# Notebook: a nanobody against a helical face of a peroxiredoxin

The target is a peroxiredoxin from Saccharibacter, and the chain shown may be only one domain of it. Peroxiredoxins are enzymes that break down peroxides. The site poses a mixed chemical problem: small and greasy side chains on its helices offer little to hold except shape and hydrophobic contact, while charged and polar groups sit close by and lose water when covered. The binder is a nanobody, a single antibody domain that reaches its target mainly through three loops, CDR1 to CDR3.

Target sequence: MSVLMYDVGITLSDCSWERHHHAFTLACSFLALNRSVLIFAGGRSVLTLSEKMEGLDGALSDDLLKARQIPSLRELRDAIISLGGAFMACETGMKMAGLSSDDLMAGIRVRGMVSFLTEVGSHPIMTL

Starting nanobody: EVQLVESGGGLVQAGGSLRLSCVASGITVETRFLAWYRQPPGNERDWVATIFKSLKLYADSVKGRFTVSRDNAKNTLYLQMNSLEPEDTATYYCWDYQSKIWGQGTLVTVSS

Predicted complex (target, then binder):
């Protein structure tokens, strides 16, 4: 019997702050319902996996988020990791963004799309 | 060792309010992904609410009536339940996602 690691896969391919905020909220919601999640950051989406998390389009300020009781993108990323959700950084995306492995937060695997598909298996995949 | 101890349950009339507490030890509620679940008599446990820092999620059946919160100084998770209905009758549990530890539960009975 094959045991799949993740119940759902989510792929992203741009550097939109708002799209990532929505996607990371979705990932947190899966985890809250005890469903495992793997996120594949393609293209410049890899910027969300860097230590600095810079270069995202349309980011709302930390002051606005706090004032409106909205979690920051960094808080959502930390929540996903804390709950056993996982990220993969796309090899090609790293080249597109000019990032090296040293720029990524600890524990992020740099892989290709086939690795992502393998770890999700036949479970649903969402492109956001 | 992670322990979660629920309290505050009891008998309450429909339309009333009740606040449940979950005192944690072995973890820090400020940095944990925590949840309330409930188990109605003769049924499975149902998810109620989840909290992590600023993130709060609620089941549709309790939105607008229940509020999850925490007091970091007391290392305690709360569930404020307003506008209670008989369907809310259940044993309420707190849950730590990371350690996978349940509390022992506190019974809430809502009478008509």
């Amino acid at each position: 019997m094959s045991v799949l690691m993740y119940d759902v896969g989510i792929t992203l391919s741009d550097c939109s702050w708002e799209r990532h905020h929505h996607a990371f909220t979705l990932a947190c919601s899966f985890l809250a319902l005890n469903r495992s999640v793997l996120i594949f950051a393609g293209g410049r989406s890899v910027l969300t996996l860097s230590e600095k998390m810079e270069g995202l389009d349309g980011a709302l300020s930390d002051d606005l988020l706090k004032a409106r009781q909205i979690p920051s993108l960094r808080e959502l990323r930390d929540a996903i990791i804390s709950l056993g959700g996982a990220f993969m950084a796309c090899e090609t995306g790293m080249k597109m963004a000019g990032l090296s492995s040293d720029d990524l937060m600890a524990g992020i695997r740099v892989r290709g799309m086939v690795s992502f598909l393998t770890e999700v298996g036949s479970h649903p995949i969402m492109t956001l | 060792e992670v322990q979660l101890v629920e309290s505050g349950g009891g008998l309450v009339q429909a339309g009333g309010s009740l606040r449940l507490s979950c005192v944690a030890s072995g973890i820090t509620v400020e940095t944990r992904f925590l949840a309330w679940y409930r188990q109605p008599p003769g049924n499975e446990r149902d998810w109620v609410a989840t909290i992590f820092k600023s993130l709060k999620l609620y089941a549709d059946s309790v939105k607008g009536r229940f509020t999850v919160s925490r007091d970091n100084a007391k290392n305690t998770l709360y569930l404020q339940m307003n506008s209670l209905e008989p369907e809310d009758t259940a044993t309420y549990y707190c849950w730590d996602y990371q350690s996978k530890i349940w509390g022992q539960g506190t019974l809430v009975t809502v009478s008509s």

Numbering runs sequentially along each chain, not by an antibody scheme. Structures and binding outcomes here are all computed; none is measured.

In the starting model, binder Phe33 (CDR1) lies against target Ala32, Ala79 and Leu83. From CDR2, Thr50 touches Ala32, Phe52 touches Ala79, Lys53 meets Glu75, Ser54 rests on Pro71, and Leu55 covers Cys28 and Leu76. Tyr97 (CDR3) contacts Ala32 and Leu83 and hydrogen-bonds to the backbone of Ala32. Framework Trp47 adds contact with Leu33. Each round edits the best design so far, called the reference.

## Leu55, Leu57 and Tyr97 against the helices

Round 1 pairs Leu55→Val in CDR2 with Tyr97→Trp in CDR3. Leu55 covers target Cys28 and Leu76; Tyr97 holds Ala32 and Leu83 and bonds to the Ala32 backbone. According to the prediction, the double variant binds the target worse than the reference, which stays unchanged. The model places neither new side chain reliably. Valine is smaller than leucine, and tryptophan lacks tyrosine's hydroxyl, so either loss may contribute.

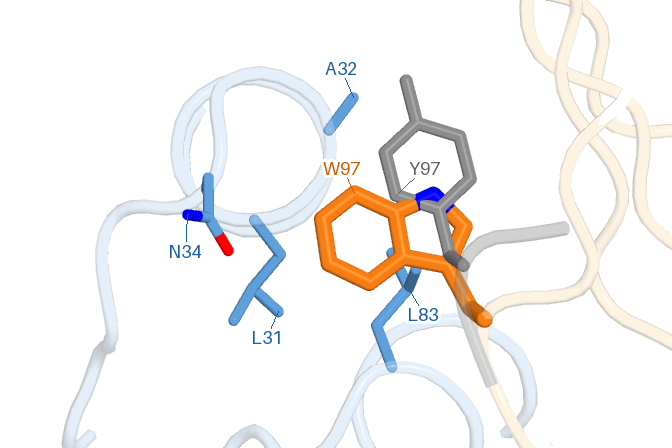
Close-up of binder Tyr97→Trp, with the old side chain gray, the new one orange, and target Leu31, Ala32, Asn34 and Leu83 blue. Here and below, any dashes link polar atoms that lie close in one sampled model; a bond that most other predictions lack is treated as absent in the text.

Round 2 pairs Leu57→Ala with Tyr97→Leu. Leu57, late in CDR2, only grazes target Ser29 and Ala32, while Tyr97 makes the contacts described above. The pair yields a binder that, compared to the reference, is predicted to grip the target less firmly, and it is set aside. Neither replacement has a trustworthy position. Leucine at 97 stays hydrophobic but cannot hydrogen-bond through its side chain, a plausible part of the loss.

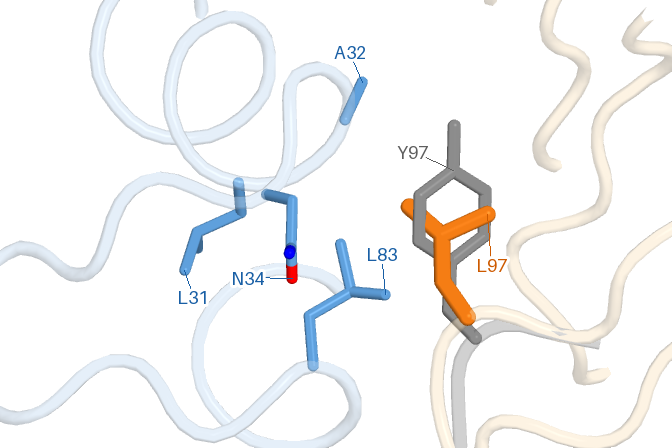
Close-up of binder Tyr97→Leu beside target Leu31, Ala32, Asn34 and Leu83.

Round 3 pairs Leu55→Val with Leu57→Arg. The first residue covers target Cys28 and Leu76; the second lightly touches Ser29 and Ala32. The binder with both edits is predicted to underperform the reference by a wide margin, so the starting design remains the reference. New contacts cannot be read with confidence. Less hydrophobic bulk at 55 and a charge at 57 could both hurt, and the round does not separate them.

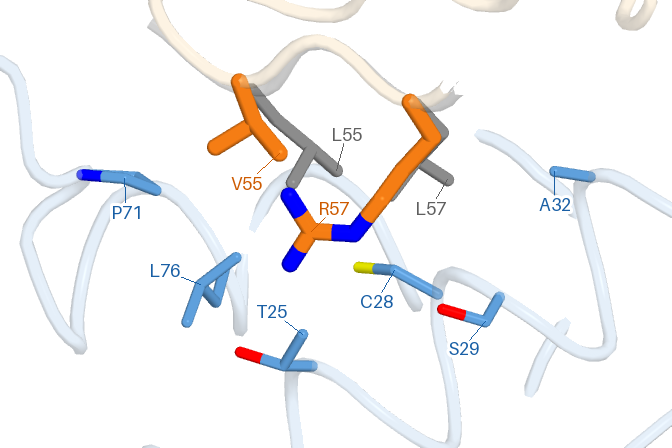
Close-up of binder Leu55→Val and Leu57→Arg laid onto the earlier design's pose, with target Thr25, Cys28, Ser29, Ala32, Pro71 and Leu76.

## The Phe33 patch and the loop edge

Round 4 pairs Phe33→Trp in CDR1 with Ser54→Arg in CDR2. Phe33 lies on target Ala32, Ala79 and Leu83; Ser54 touches only Pro71. According to the prediction, the double variant binds the target better than the reference, and both edits are carried forward. Trp33 keeps the old contacts, adds Cys28 and hydrogen-bonds to Ser82. Arg54 reaches Lys66, Ile70 and Pro71, bonds to the Ile70 backbone and forms a salt bridge with Glu75. Larger side chains with added polar reach probably help, but the gain belongs to the pair.

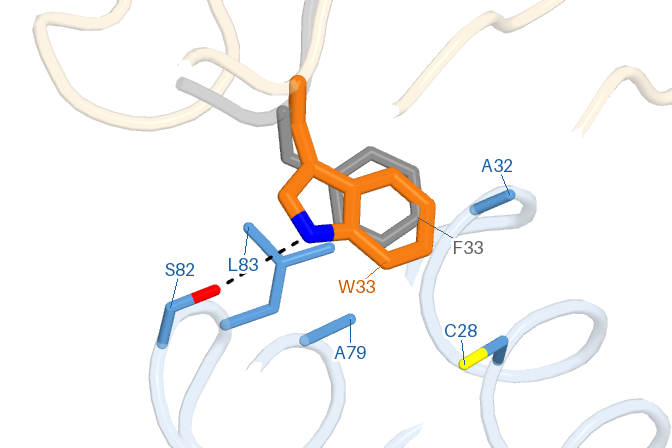
Close-up of binder Phe33→Trp with target Cys28, Ala32, Ala79, Ser82 and Leu83.

Round 5 pairs Arg54→Ser with Tyr97→His. Arg54 brings the loop contacts and Glu75 salt bridge just described; Tyr97 still holds Ala32 and Leu83. The pair yields a binder that is predicted to grip the target far less firmly than the reference, which keeps Arg54 and Tyr97. Neither new residue settles into a dependable pose. Serine is too short and uncharged to replace arginine's salt bridge, which may explain part of the drop.

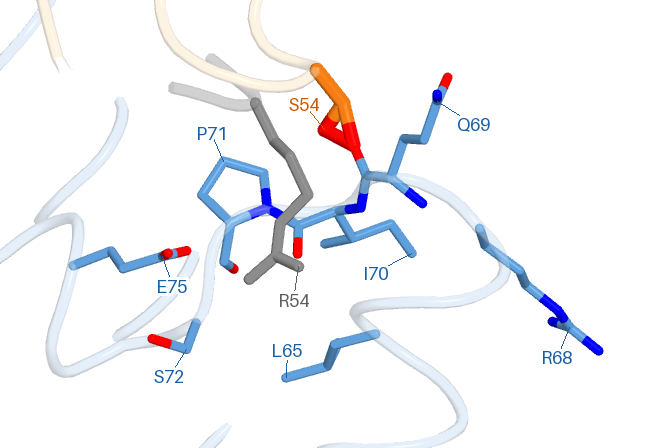
Close-up of binder Arg54→Ser with target Leu65, Arg68, Gln69, Ile70, Pro71, Ser72 and Glu75.

Round 6 pairs Arg54→Met with Gln98→Ser. Arg54 makes the same loop and Glu75 contacts; Gln98, in CDR3, skims target Ser82 and Leu83. The binder with both edits is predicted to match the reference, so neither is adopted. Met54 touches Gln69 and Glu75, and its backbone hydrogen-bonds to Glu75; Ser98 has no lasting contact. Methionine's long, flexible side chain may compensate for the lost charge, though the partner edit leaves this open.

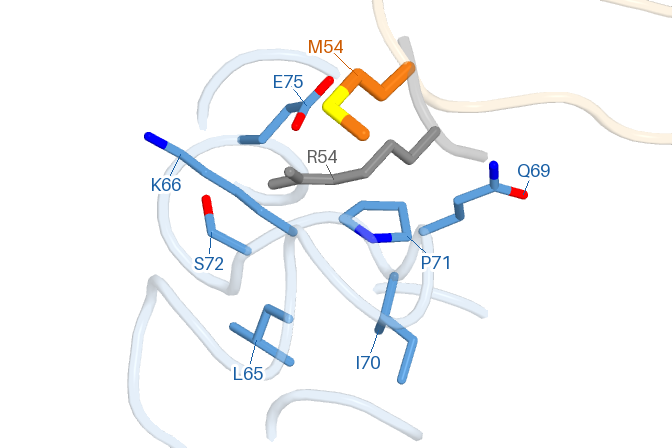
Close-up of binder Arg54→Met with target Leu65, Lys66, Gln69, Ile70, Pro71, Ser72 and Glu75.

## The Ala79 helix and the loop edge

Round 7 makes one edit, Phe52→Tyr in CDR2. Phe52 sits against target Ala79. According to the prediction, the Phe52→Tyr variant binds the target better than the reference, and Tyr52 is carried forward. Tyr52 still touches Ala79, with no new contact listed, so the contacts do not explain the gain. The edit keeps an aromatic ring and adds a polar hydroxyl, which may suit this mixed surface.

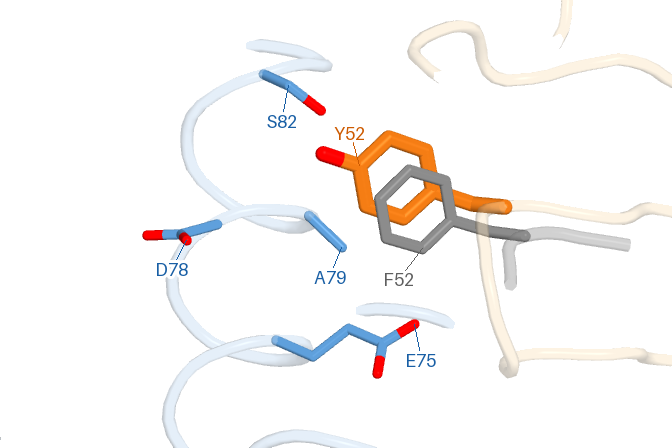
Close-up of binder Phe52→Tyr with target Glu75, Asp78, Ala79 and Ser82.

Round 8 pairs Arg54→Asn with Tyr97→Leu. Arg54 touches target Pro71, bonds to the Ile70 backbone and pairs with Glu75 through both a salt bridge and its own backbone. Tyr97 keeps its Ala32 and Leu83 contacts. The pair yields a binder that, compared to the reference, is predicted to grip the target far less firmly; the reference stands. Neither replacement can be placed with confidence. Asparagine is shorter and neutral, while leucine removes a polar group, so both edits remain suspects.

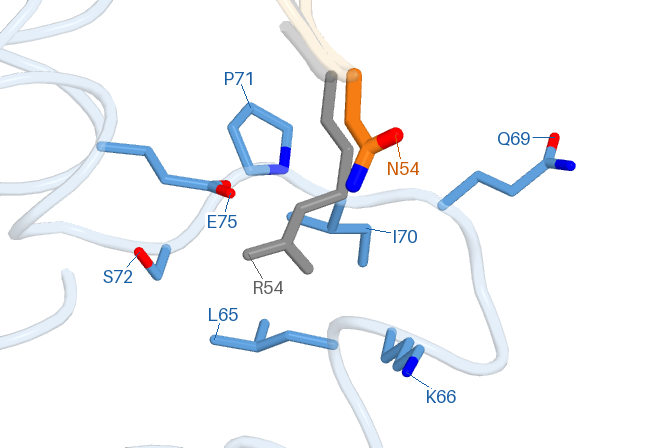
Close-up of binder Arg54→Asn with target Leu65, Lys66, Gln69, Ile70, Pro71, Ser72 and Glu75.

## The Cys28 and Leu76 patch, with Glu75 beside it

Round 9 pairs Leu55→Phe in CDR2 with Ser99→Asn in CDR3. In the current model Leu55 touches target Cys28, and Ser99 has no stable contact. The binder with both edits is predicted to outbind the reference, and both are carried forward. Phe55 covers Cys28 and Leu76, Arg54 gains contact with Glu75, and Asn99 still touches nothing steadily. The larger hydrophobic ring is the likelier contributor, but the edits are not tested apart.

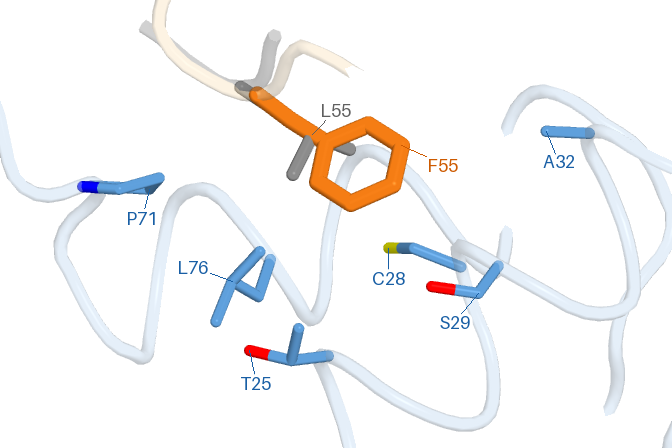
Close-up of binder Leu55→Phe with target Thr25, Cys28, Ser29, Ala32, Pro71 and Leu76.

Round 10 makes one edit, Lys53→Tyr in CDR2. Lys53 lies against target Glu75. According to the prediction, the Lys53→Tyr variant binds the target far worse than the reference, so Lys53 stays. Tyr53 has no reliable pose. Lysine's positive charge suits a glutamate neighbour, and neutral tyrosine gives that up, a likely reason for the loss.

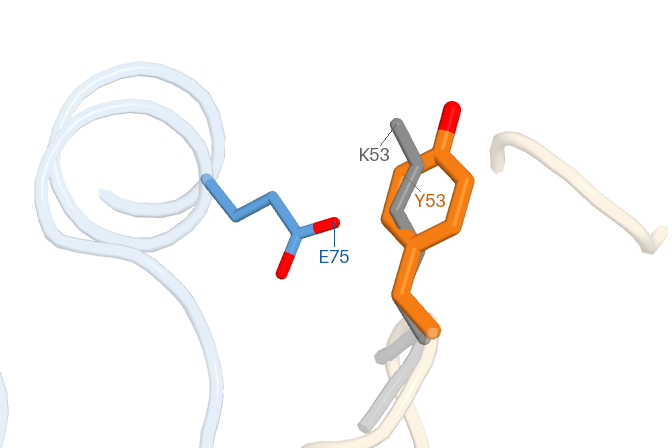
Close-up of binder Lys53→Tyr with target Glu75.

Round 11 pairs Phe55→Ile with Tyr97→Gln. Phe55 covers target Cys28 and Leu76; Tyr97 holds Ala32 and Leu83. The pair yields a binder that is predicted to grip the target far less firmly than the reference, which is kept. Ile55 touches Pro71 and Leu76 but loses Cys28. Gln97 keeps Leu83 and bonds to the Leu31 backbone instead of Ala32's. Lys53 also loses Glu75, and Arg54 loses Pro71 and its backbone bond to Glu75. Both edits remove an aromatic ring, which may weaken the hydrophobic hold.

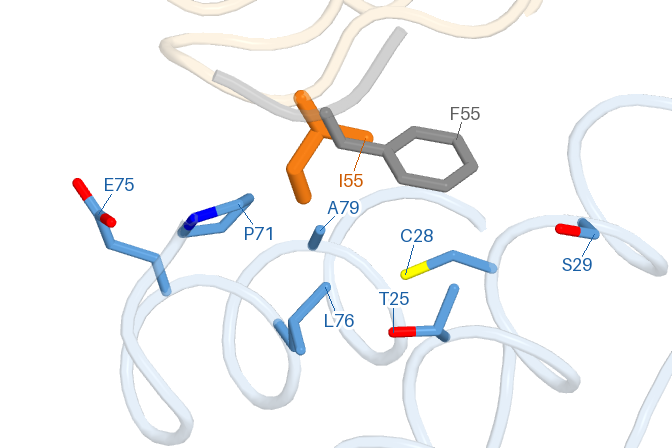
Close-up of binder Phe55→Ile with target Thr25, Cys28, Ser29, Pro71, Glu75, Leu76 and Ala79.

## Across the CDR2 surface

Round 12 pairs Tyr52→Thr with Leu57→Lys. Tyr52 now touches target Ala79 and Ser82, and Leu57 touches Ser29. The binder with both edits is predicted to underperform the reference by a large margin, and neither is kept. The new side chains have no readable placement. Threonine loses the ring, and lysine puts a charge where a hydrophobic residue sat; either could be costly.

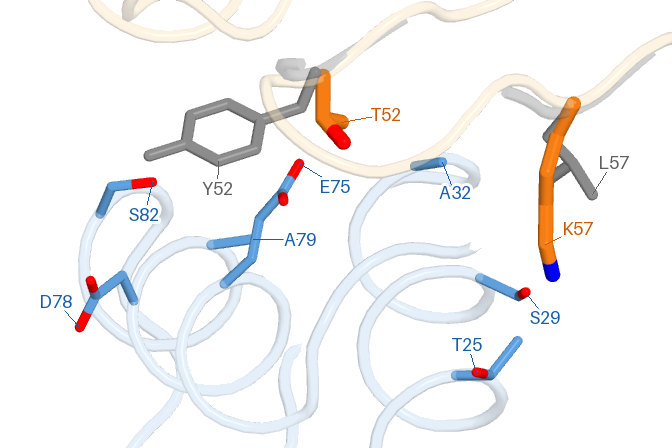
Close-up of binder Leu57→Lys and Tyr52→Thr laid onto the earlier design's pose, with target Thr25, Ser29, Ala32, Glu75, Asp78, Ala79 and Ser82.

Round 13 pairs Arg54→Glu with Phe55→Tyr. Arg54 contacts target Ile70, Pro71 and Glu75, with its backbone-directed bond to Ile70 and its salt bridge to Glu75; Phe55 covers Cys28 and Leu76. According to the prediction, the double variant binds the target far worse than the reference, which is retained. Neither new pose is dependable. Glutamate brings a negative charge towards Glu75, so repulsion is a reasonable suspect, while the effect of Tyr55 remains unseparated.

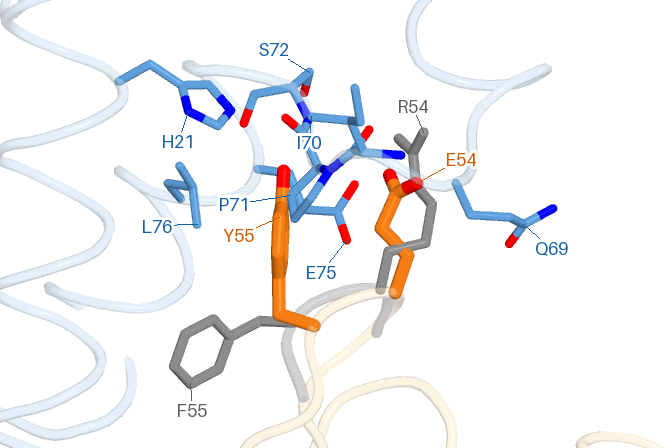
Close-up of binder Arg54→Glu and Phe55→Tyr laid onto the earlier design's pose, with target His21, Gln69, Ile70, Pro71, Ser72, Glu75 and Leu76.

## Loop edge, CDR2 centre and CDR3

Round 14 pairs Arg54→Ser with Tyr97→Lys. Arg54 spans target Ile70, Pro71 and Glu75; Tyr97 holds Ala32 and Leu83. The pair yields a binder that, compared to the reference, is predicted to grip the target far less firmly, so it is not adopted. Yet many contacts survive. Ser54 touches Pro71 and hydrogen-bonds to Glu75 through both side chain and backbone. Lys97 keeps Tyr97's contacts and adds a bond to Asn34, while Tyr52 gains Asp78. The missing salt bridge and ring may matter, but the contact pattern does not account for so large a drop.

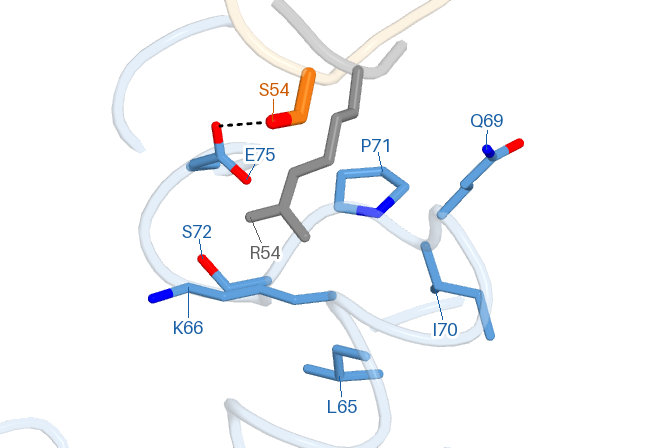
Close-up of binder Arg54→Ser with target Leu65, Lys66, Gln69, Ile70, Pro71, Ser72 and Glu75.

Round 15 makes one edit, Phe55→Gly. Phe55 covers target Cys28 and Leu76. The binder with Phe55→Gly is predicted to underperform the reference by a wide margin, and Phe55 stays. No confident contacts remain to be read at Gly55. Glycine has no side chain to cover the hydrophobic patch, the probable cause in this single edit.

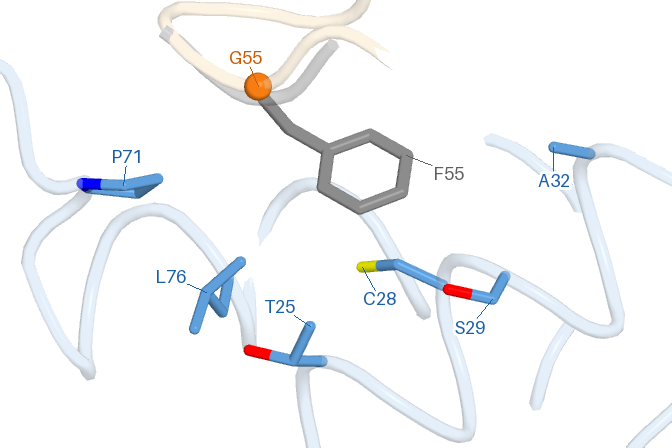
Close-up of binder Phe55→Gly laid onto the earlier design's pose, with target Thr25, Cys28, Ser29, Ala32, Pro71 and Leu76.

Round 16 pairs Arg54→Lys with Tyr97→Lys. Arg54 makes its loop contacts and Glu75 salt bridge; Tyr97 holds Ala32 and Leu83. According to the prediction, the double variant binds the target far worse than the reference, which again stands. Neither lysine is placed reliably. Lys54 preserves the positive charge, so charge loss there cannot be the reason; losing the tyrosine ring at 97 may be, though the pair leaves it unproven.

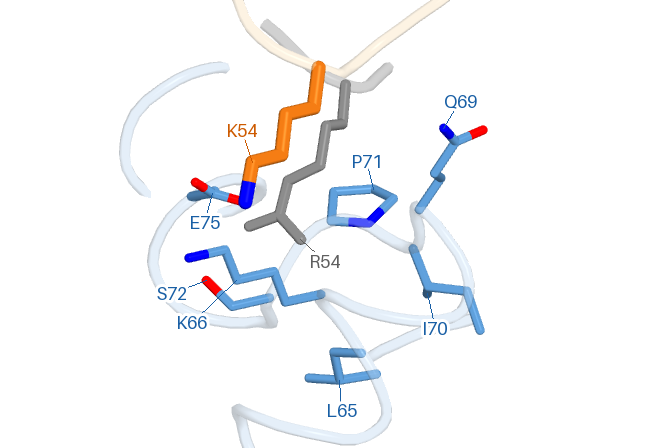
Close-up of binder Arg54→Lys with target Leu65, Lys66, Gln69, Ile70, Pro71, Ser72 and Glu75.

## The design that stands

The overall best is the reference from round 9, carrying Trp33, Tyr52, Arg54, Phe55 and Asn99. It is predicted to bind far better than the starting design, with moderate confidence in the modelled interface.

Final nanobody: EVQLVESGGGLVQAGGSLRLSCVASGITVETRWLAWYRQPPGNERDWVATIYKRFKLYADSVKGRFTVSRDNAKNTLYLQMNSLEPEDTATYYCWDYQNKIWGQGTLVTVSS

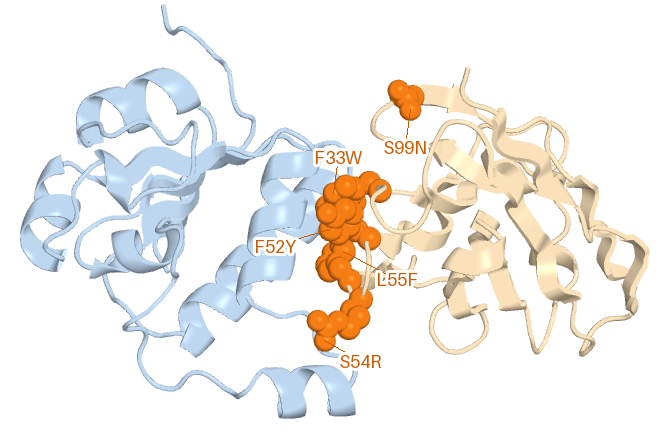
The whole final complex, with the target pale blue, the binder pale orange, and the side chains that differ from the start shown as orange spheres.

## What this target wants from a binder

The predictions favor a broad hydrophobic side chain at binder position 55, over target Cys28 and Leu76. Phenylalanine is the best choice tried, and glycine alone is heavily penalized. Valine, isoleucine and tyrosine also sit in losing designs, but always beside another edit. At 52, tyrosine is favored over phenylalanine near Ala79, a clean comparison; threonine loses only in company.

Near Glu75, keep Lys53: its swap to tyrosine alone is predicted to be very costly. Arg54 adds reach to the 70–71 loop and a salt bridge, but it is not proven essential, since methionine holds level alongside Gln98→Ser. Avoid glutamate there as a precaution, because its charge opposes Glu75's.

Keep Tyr97 against Ala32 and Leu83. Tryptophan, leucine, histidine, glutamine and lysine all appear in losing designs, though never as single edits. Trp33 is a sensible partner on the same helical surface, with its gain shared with Arg54. Leu57 is best left hydrophobic and sizeable: alanine, arginine and lysine all lose there, again with partners. Asn99 makes no steady contact, so it offers no clear lesson.